The binder covers a mixed surface on an OmpA-like domain-containing protein from Betaproteobacteria: an acidic stretch near the amino terminus, the exposed side of some strands, and a loop and short helix bearing nonpolar side chains.

Target sequence: MDAPSTKETDSADLEEANSIYFAKGATRIDTAGQDKLRHHAVRLKANPAQVVTLAGYTDDLGSASYNLAIAERRIEAVAKLLRTYGVPKNQIHPLRRYSAGRGEAMPACRTTECRQIMRRVEVIYGIR

Starting minibinder, 63 residues: NLSEKELRKAFLRMSKFERLIYYAFVRKQRKKGIKIPKNFDMSNKQYKKIMKEFKKYKKKFLA

Here is the predicted structure of the unmutated complex.
Amino acid sequence: MDAPSTKETDSADLEEANSIYFAKGATRIDTAGQDKLRHHAVRLKANPAQVVTLAGYTDDLGSASYNLAIAERRIEAVAKLLRTYGVPKNQIHPLRRYSAGRGEAMPACRTTECRQIMRRVEVIYGIR
Amino acid sequence: NLSEKELRKAFLRMSKFERLIYYAFVRKQRKKGIKIPKNFDMSNKQYKKIMKEFKKYKKKFLA
């Protein structure tokens, strides 16, 4: 049952690679996000049975309708870039979510640093 | 004493958002030159010390 581990790969880095972060109000994917999505694209192309669901999040600033529009644009930007990297459309499932992050482990953010983590698209792997 | 695998399992019992805060903490510590071993390849004493500092960081981060 033991999977071989590589000393160069930190499990923290692997899990965090599933979070694509955005600056306040931004829908453009920066260099760090592009690098993450290139690696996801390689994995998806090599594994046709895998799919990703894209969940978009904003911070808690701004109106609900504005934040929903921003989250949708972020999802679209991630999906478009994955397709540009060669991922077939049938492996990419957009999921419209959230003007703000939701979950039991999502306390109210009062700092700029905390809100930075809220602003993201989560890449959620599944099998079809 | 917990093994590396058991320490990783304990960490994964945290919520996803709390784990994202931890990753931000690790990046900040490494930027300061503080070594945090990868993949929980650490002693139980190191883990407890790191988690104590993480708890302080998390309180400040959420404030």
């Amino acid at each position: 049952m033991d999977a071989p581990s590589t000393k160069e790969t930190d499990s923290a880095d692997l899990e965090e690679a599933n979070s694509i972060y955005f600056a306040k109000g931004a829908t453009r994917i920066d260099t760090a996000g592009q690098d993450k999505l290139r690696h996801h694209a390689v994995r998806l192309k090599a594994n046709p049975a895998q799919v990703v669901t894209l969940a978009g999040y904003t911070d808690d600033l701004g109106s609900a309708s504005y934040n929903l529009a921003i989250a949708e644009r972020r999802i679209e930007a991630v999906a478009k870039l994955l397709r540009t990297y060669g991922v077939p459309k049938n492996q990419i499932h957009p999921l419209r979510r959230y003007s703000a992050g939701r979950g039991e482990a999502m306390p109210a953010c009062r700092t700029t640093e905390c809100r930075q983590i809220m602003r993201r698209v989560e890449v959620i792997y599944g099998i079809r | 004493n917990l093994s590396e695998k058991e320490l990783r399992k304990a960490f994964l019992r945290m919520s996803k958002f709390e784990r994202l805060i931890y990753y931000a903490f690790v990046r900040k510590q490494r930027k300061k030159g503080i070594k945090i071993p990868k993949n929980f390849d650490m002693s139980n004493k190191q883990y407890k010390k790191i988690m104590k500092e993480f708890k302080k960081y998390k309180k400040k981060f959420l404030a």

All structures and binding effects described here, however plausible, are computed predictions and have not been measured.

At the outset, the binder's second helix lays Phe17 and Leu20 against target Ile117, while its Arg19, Tyr23, Arg27 and Arg30 face the acidic stretch. Phe61, on the third helix, also reaches target Ile117. Each step alters the parent sequence, meaning the best design so far.

In a word, the prediction for p.Arg19Asn is worse. Binder Arg19 packs against target Glu15 and forms a salt bridge with it. Short, neutral asparagine probably cannot keep that hold, although the variant has no reliable pose to inspect.

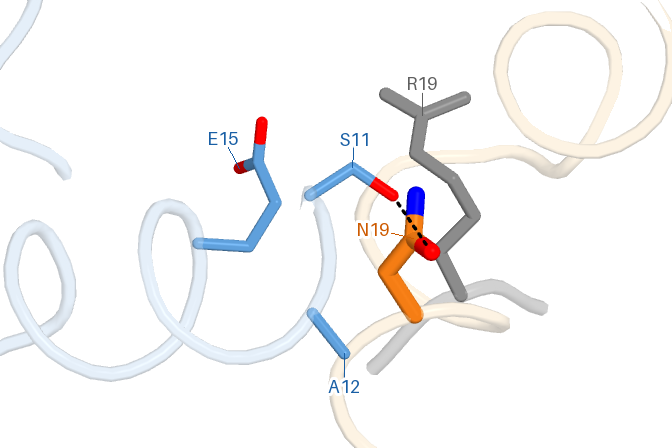
Binder p.Arg19Asn near target Ser11, Ala12 and Glu15, with the old side chain gray, the new one orange and target residues blue. In every panel, a dashed line is a polar contact in that particular model; the text follows the consensus of the predictions, so the two can differ.

Consider p.Leu20Glu with p.Lys60Gln and p.Ala63Gln: together they greatly hurt predicted binding. Binder Leu20 rests on target Ile117 and Arg120, whereas Lys60 and Ala63 only graze the target around Thr111. A carboxylate at a packed position is the likeliest cause, but the replacements are not separated and the variant's placement is uncertain.

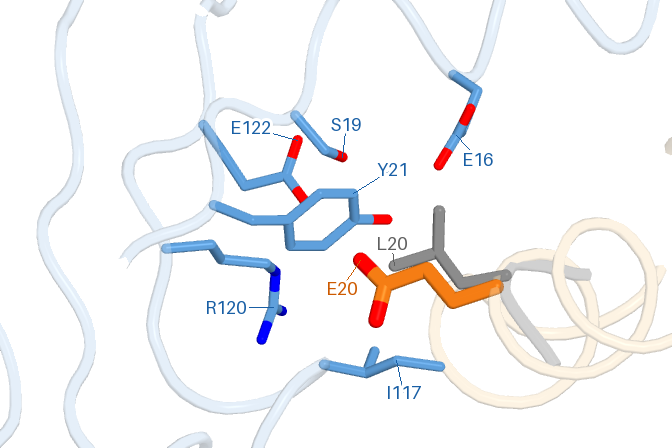
Binder p.Leu20Glu, overlaid on the parent pose, near target Ile117, Arg120 and Glu122.

Versus the parent sequence, the variant with p.Phe40Arg and p.Phe61Gln is predicted to be the stronger binder, and both replacements are carried forward. Binder Phe61 lies against target Glu113, Cys114 and Ile117. Gln61 makes a more polar attachment, hydrogen bonding to target Thr111 and the backbone of Cys114, while the backbones of binder residues 61 and 63 pair with those of target Arg110 and Ala108. Loop position 40 has no lasting contact either way, so glutamine is the plausible, though unisolated, contributor.

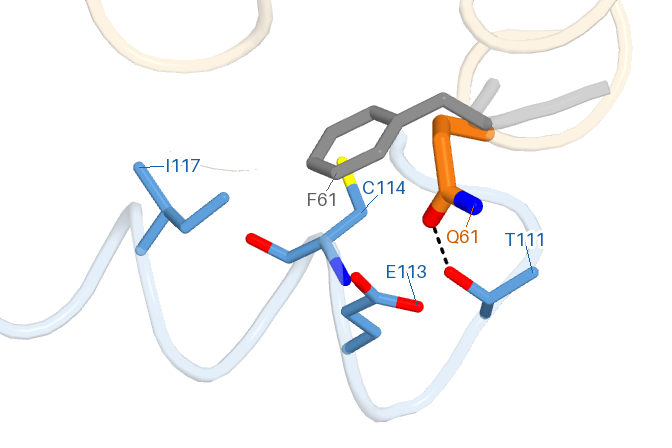
Binder p.Phe61Gln beside target Thr111, Glu113, Cys114 and Ile117.

The computed effect of p.Lys16Tyr is best summed up as neutral, and the parent sequence stays. Binder Lys16 now only brushes target Glu15; tyrosine reaches target Tyr57, Arg102 and Glu104 and hydrogen bonds to Arg120 and Glu122. The pose shifts, however, and binder Phe17 leaves target Cys109, Cys114 and Ile117. The gains and losses appear to cancel.

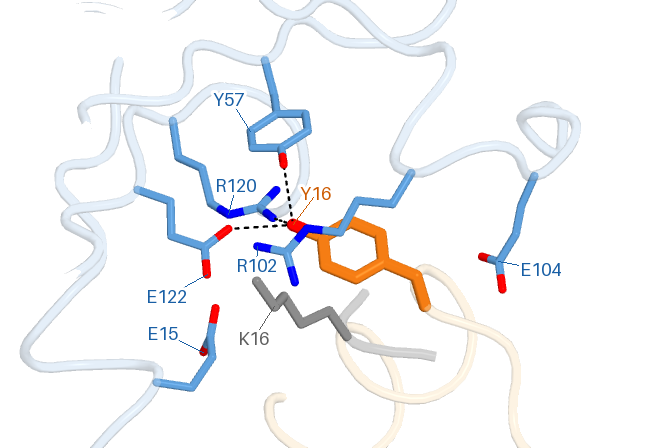
Binder p.Lys16Tyr among target Tyr57, Arg102, Glu104, Arg120 and Glu122.

Take p.Phe17Glu, which hurts modelled binding. The binder's ring sits against target Cys109, Cys114, Ile117 and Met118. Glutamate instead touches target Met106 and Met118 and forms a salt bridge with Arg120, while binder Tyr23 loses its packing against target Glu16. The new ion pair apparently does not repay the lost nonpolar contact.

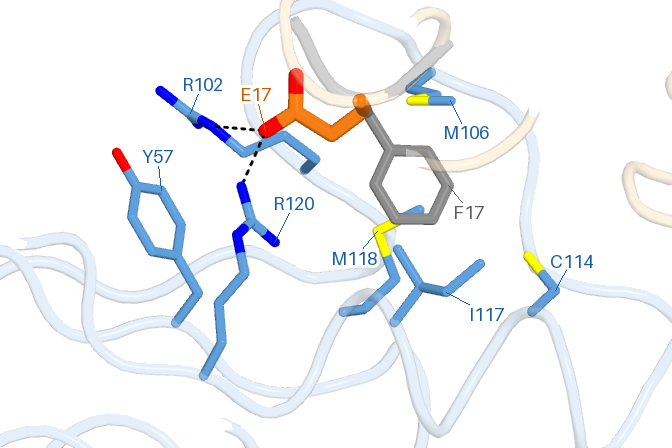
Binder p.Phe17Glu with target Met106, Cys114, Ile117, Met118 and Arg120.

Compared with the parent sequence, p.Arg19Ile is expected to bind more weakly. Isoleucine packs against target Ala12 and Glu15 but cannot form arginine's salt bridge. Binder Lys16 takes up a bridge to Glu15, while binder Tyr23 stops packing there. Since polar asparagine and nonpolar isoleucine both fall short, arginine's charge and reach probably matter.

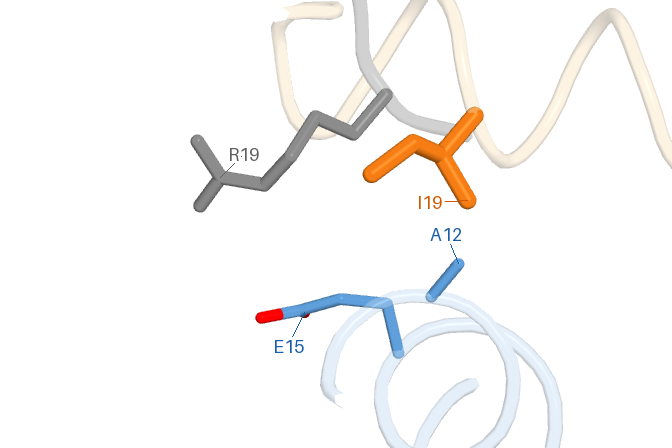
Binder p.Arg19Ile opposite target Ala12 and Glu15.

For p.Arg27Asp with p.Leu62Lys, the predicted verdict is far worse. Binder Arg27 pairs with target Glu16, and aspartate would put like charges face to face. Leu62, in the binder's tail, only skims the target around Pro107 and Arg110, where lysine might also meet repulsion. With no dependable pose for the variant, the blame cannot be divided.

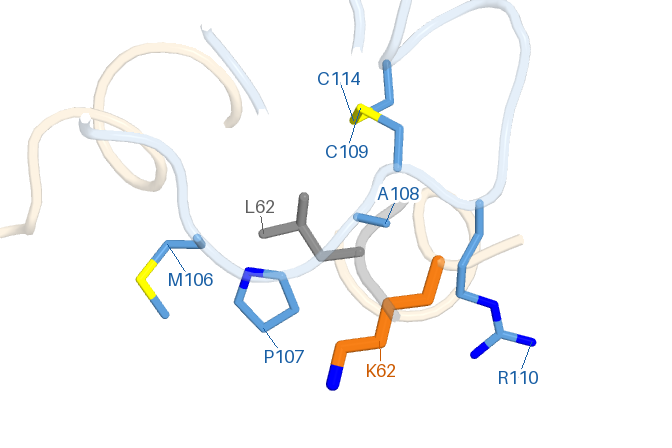
Binder p.Leu62Lys, overlaid on the parent pose, near target Pro107, Ala108, Arg110 and Cys114.

Turn to p.Lys60Ile with p.Leu62Asn, a step that weakens predicted binding. Both positions touch the target loop lightly before and after. Elsewhere, binder Ala63 loses its backbone hydrogen bond to target Ala108, and binder Tyr23 trades packing on target Glu15 for Asp13. Side chains with little contact of their own may help position the neighboring backbone.

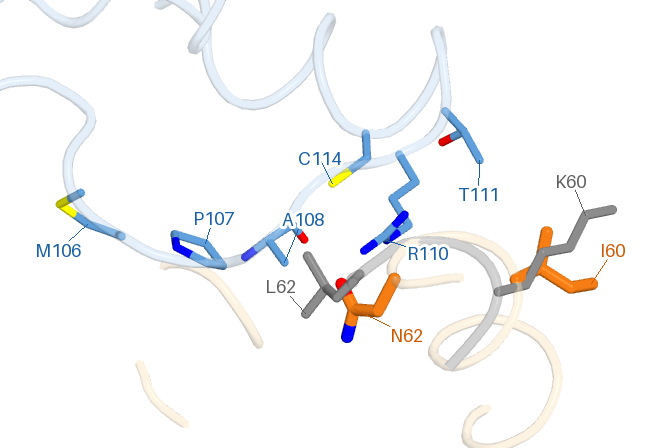
Binder p.Lys60Ile and p.Leu62Asn along target Ala108, Arg110 and Thr111.

Beside the parent sequence, p.Phe17Val is modelled as the weaker binder. Valine reaches only target Met106, where phenylalanine spans Cys109, Cys114, Ile117 and Met118. A new salt bridge from binder Lys16 to target Glu15 does not make up the difference. Position 17 seems to need size as well as nonpolar character.

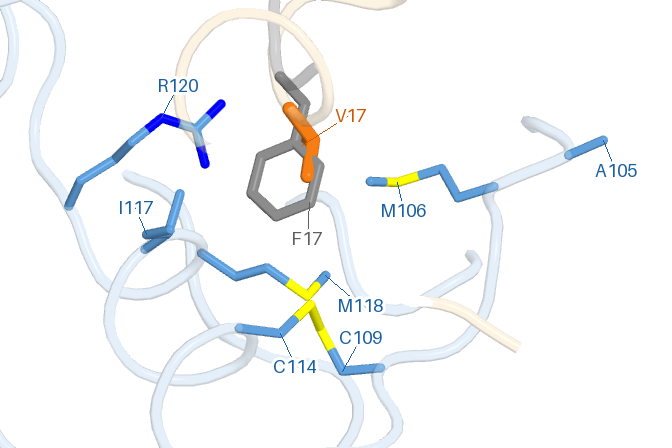
Binder p.Phe17Val with target Met106, Cys109, Cys114, Ile117 and Met118.

One word covers the prediction for p.Phe17Glu with p.Arg40Ile: worse. Glutamate again pairs with target Arg120 and keeps Met118, but gives up the rest of the ring's packing. Binder position 40 still makes no steady contact, so the result resembles that of p.Phe17Glu alone.

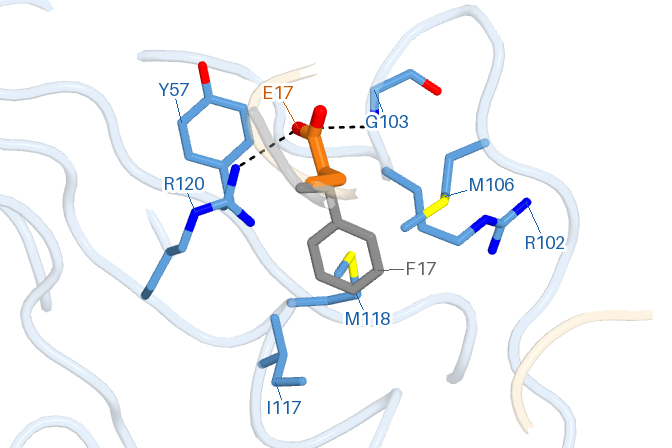
Binder p.Phe17Glu near target Met106, Ile117, Met118 and Arg120.

Next come p.Tyr23Phe and p.Leu62Met, which leave computed binding about the same and are not retained. Without its hydroxyl, binder residue 23 loses hydrogen bonds to target Glu15 and the Ser11 backbone, yet the ring lies on Ala12, Asp13 and Glu16. Binder Met62 packs against target Pro107 and makes a backbone hydrogen bond to Arg110. Either the hydroxyl is dispensable or methionine offsets its loss.

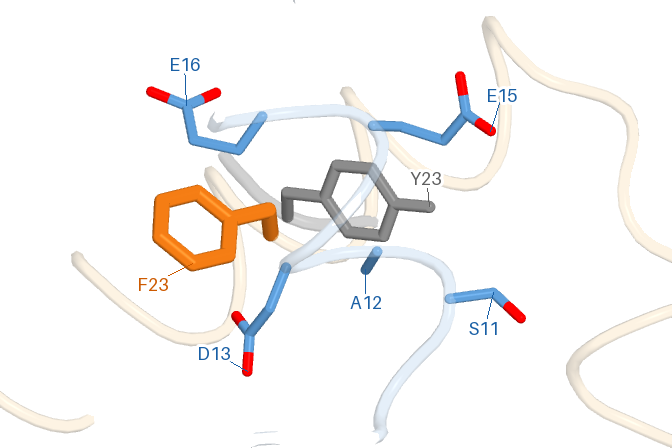
Binder p.Tyr23Phe against target Ser11, Ala12, Asp13, Glu15 and Glu16.

Versus the parent sequence, p.Ser15Leu with p.Tyr23Ser is predicted to give a much weaker binder. Ser15, in a binder loop, has no regular partner, whereas Tyr23 covers target Ala12, Glu15 and Glu16. The variant cannot be placed with confidence, but loss of the ring is the likelier cause, since serine offers a hydroxyl with little reach or surface.

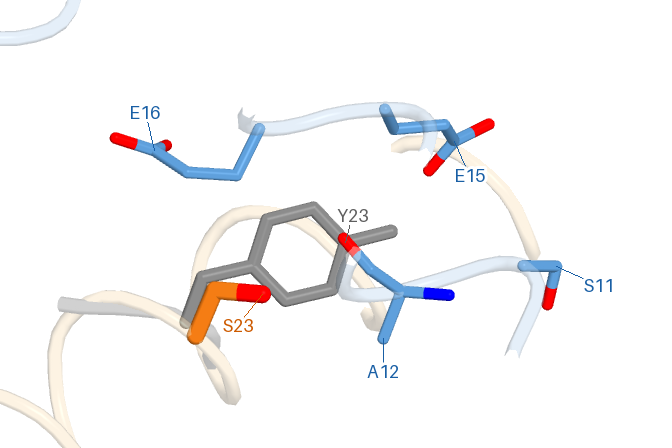
Binder p.Tyr23Ser, overlaid on the parent pose, near target Ser11, Ala12, Glu15 and Glu16.

Summed up in a word, p.Leu20Trp is better in predicted binding, and it enters the parent sequence. Leucine touches target Glu15, Ile117 and Arg120. The larger indole spreads over target Tyr57, Ile117, Met118, Arg120 and Glu122 and hydrogen bonds to Glu122. A broad ring with a polar NH probably suits this border between nonpolar and charged surface. Neighbors adjust: binder Ile21 takes over from Phe17 on target Ile117, and binder Arg27 gains a salt bridge to target Glu15.

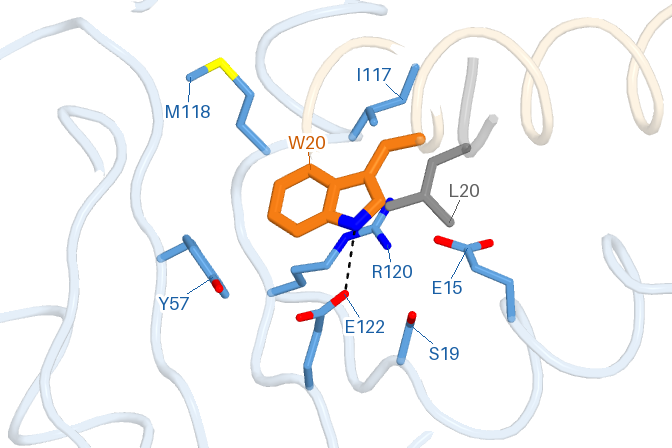
Binder p.Leu20Trp among target Tyr57, Ile117, Met118, Arg120 and Glu122.

Consider p.Phe17Asn, p.Val26Leu and p.Arg30Glu together: they severely impair predicted binding. In the parent sequence, Phe17 covers target Met106, Pro107 and Met118, Val26 meets target Ala12, and Arg30 pairs with target Asp10. No trustworthy pose emerges afterward; lost packing, crowding and charge repulsion could each contribute.

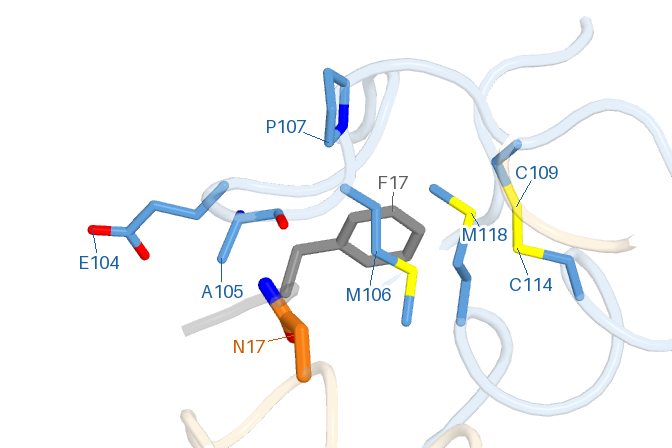
Binder p.Phe17Asn near target Met106, Pro107 and Met118.

Against the parent sequence, the variant with p.Leu7Lys and p.Phe17Met is expected to bind about equally well, and it is set aside. Position 7, on the binder's first helix, has no steady contact in either form. Methionine keeps target Met106 and Met118, though not Pro107, suggesting that a long nonpolar chain can stand in for the ring.

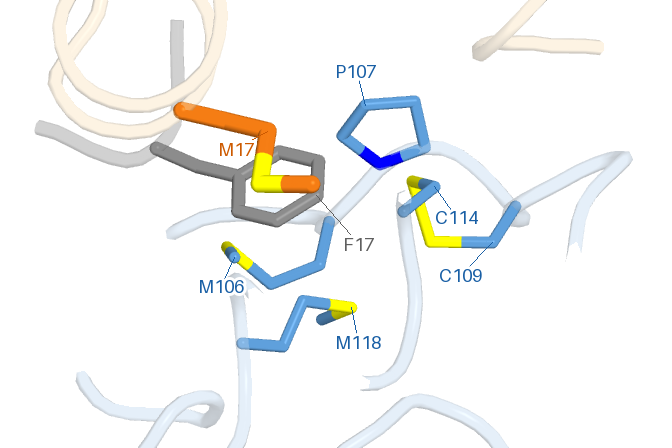
Binder p.Phe17Met beside target Met106, Pro107 and Met118.

The short verdict on p.Ala24Phe is far worse predicted binding. Binder Ala24 sits against target Ile117, and phenylalanine adds contact with Glu113. However, binder Lys16 and Trp20 both lose target Tyr57, and Trp20 loses its hydrogen bond to target Glu122. The extra bulk probably wedges the second helix away from the strands.

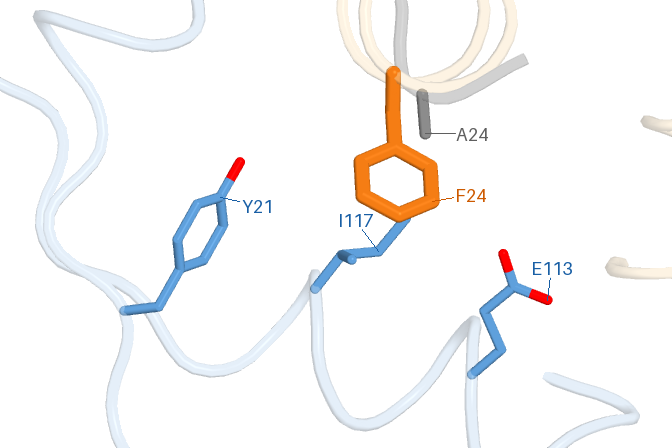
Binder p.Ala24Phe near target Tyr21, Glu113 and Ile117.

Now take p.Glu4Lys, p.Arg8Lys and p.Arg40Phe, which together help modelled binding and are carried forward. On the binder's first helix, Lys4 forms a salt bridge with target Glu8 where glutamate has no steady partner, and position 8 remains unengaged. Binder position 40 returns to phenylalanine, giving up a faint contact with target Glu8. Binder Tyr23 gains a hydrogen bond to target Ser11, and binder Asn39 bonds to the backbone of target Thr9 and Ser11. Better charge matching is plausible, but no replacement is tested alone.

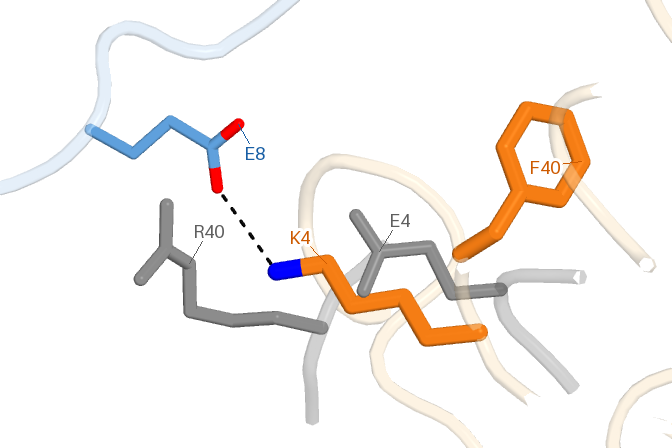
Binder p.Arg40Phe and p.Glu4Lys with target Glu8, the old binder overlaid on the new pose.

Relative to the parent sequence, p.Tyr23Leu with p.Lys60Met is predicted to bind far more weakly. Leucine keeps target Ala12 and Glu15 but loses packing and hydrogen bonding with Ser11, and binder Arg27 no longer packs against target Glu16. Binder position 60 only grazes target Arg110 and Thr111 either way, which points tentatively to the missing aromatic side chain.

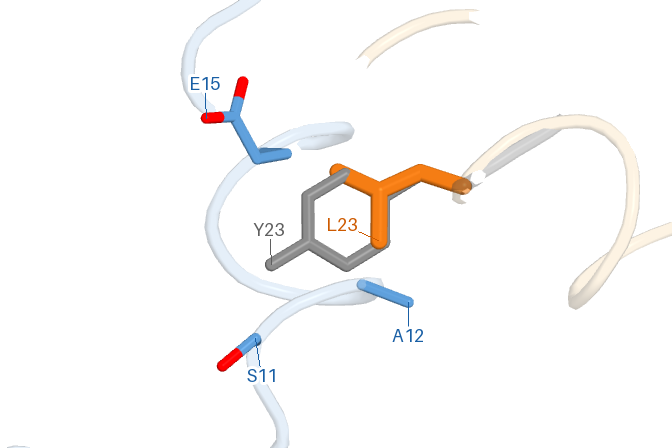
Binder p.Tyr23Leu against target Ser11, Ala12 and Glu15.

In brief, the prediction for p.Val26Asn is far worse. Binder Val26 makes only glancing contact with target Ala12, and the variant has no reliable pose, so the contacts do not explain so large a loss. Asparagine may unsettle the second helix.

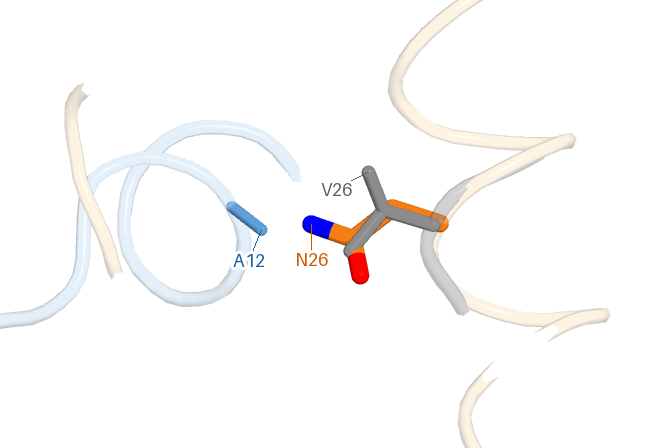
Binder p.Val26Asn, overlaid on the parent pose, near target Ala12.

The best design carries p.Glu4Lys, p.Arg8Lys, p.Leu20Trp and p.Phe61Gln. Its interface is modelled with confidence, and it is predicted to bind far better than the starting design.

Final sequence: NLSKKELKKAFLRMSKFERWIYYAFVRKQRKKGIKIPKNFDMSNKQYKKIMKEFKKYKKKQLA

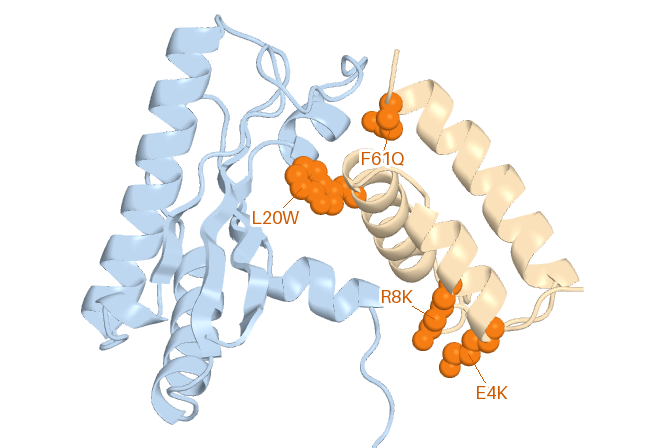
The whole final complex, with the target pale blue, the binder pale orange and side chains that differ from the start as orange spheres.

Against this target, the predictions favor a binder helix with large nonpolar side chains facing target Met106, Ile117 and Met118. Tryptophan suits binder position 20, where it also hydrogen bonds to target Glu122. Position 17 prefers phenylalanine, or possibly methionine, with Ile21 and a small Ala24 completing the fit. Toward the target's acidic stretch, the predictions favor an aromatic ring at binder position 23, arginine at 19 and, on evidence from combined replacements, positive charges at 4, 27 and 30. At the binder's far end, Gln61 and the tail appear to fasten the target loop through hydrogen bonds.

The predictions disfavor small or acidic residues at binder position 17, bulk at 24 and asparagine at 26, and probably also acids at 20, 27 or 30 and loss of the ring at 23. A new contact seems worthwhile only when it outweighs those it displaces.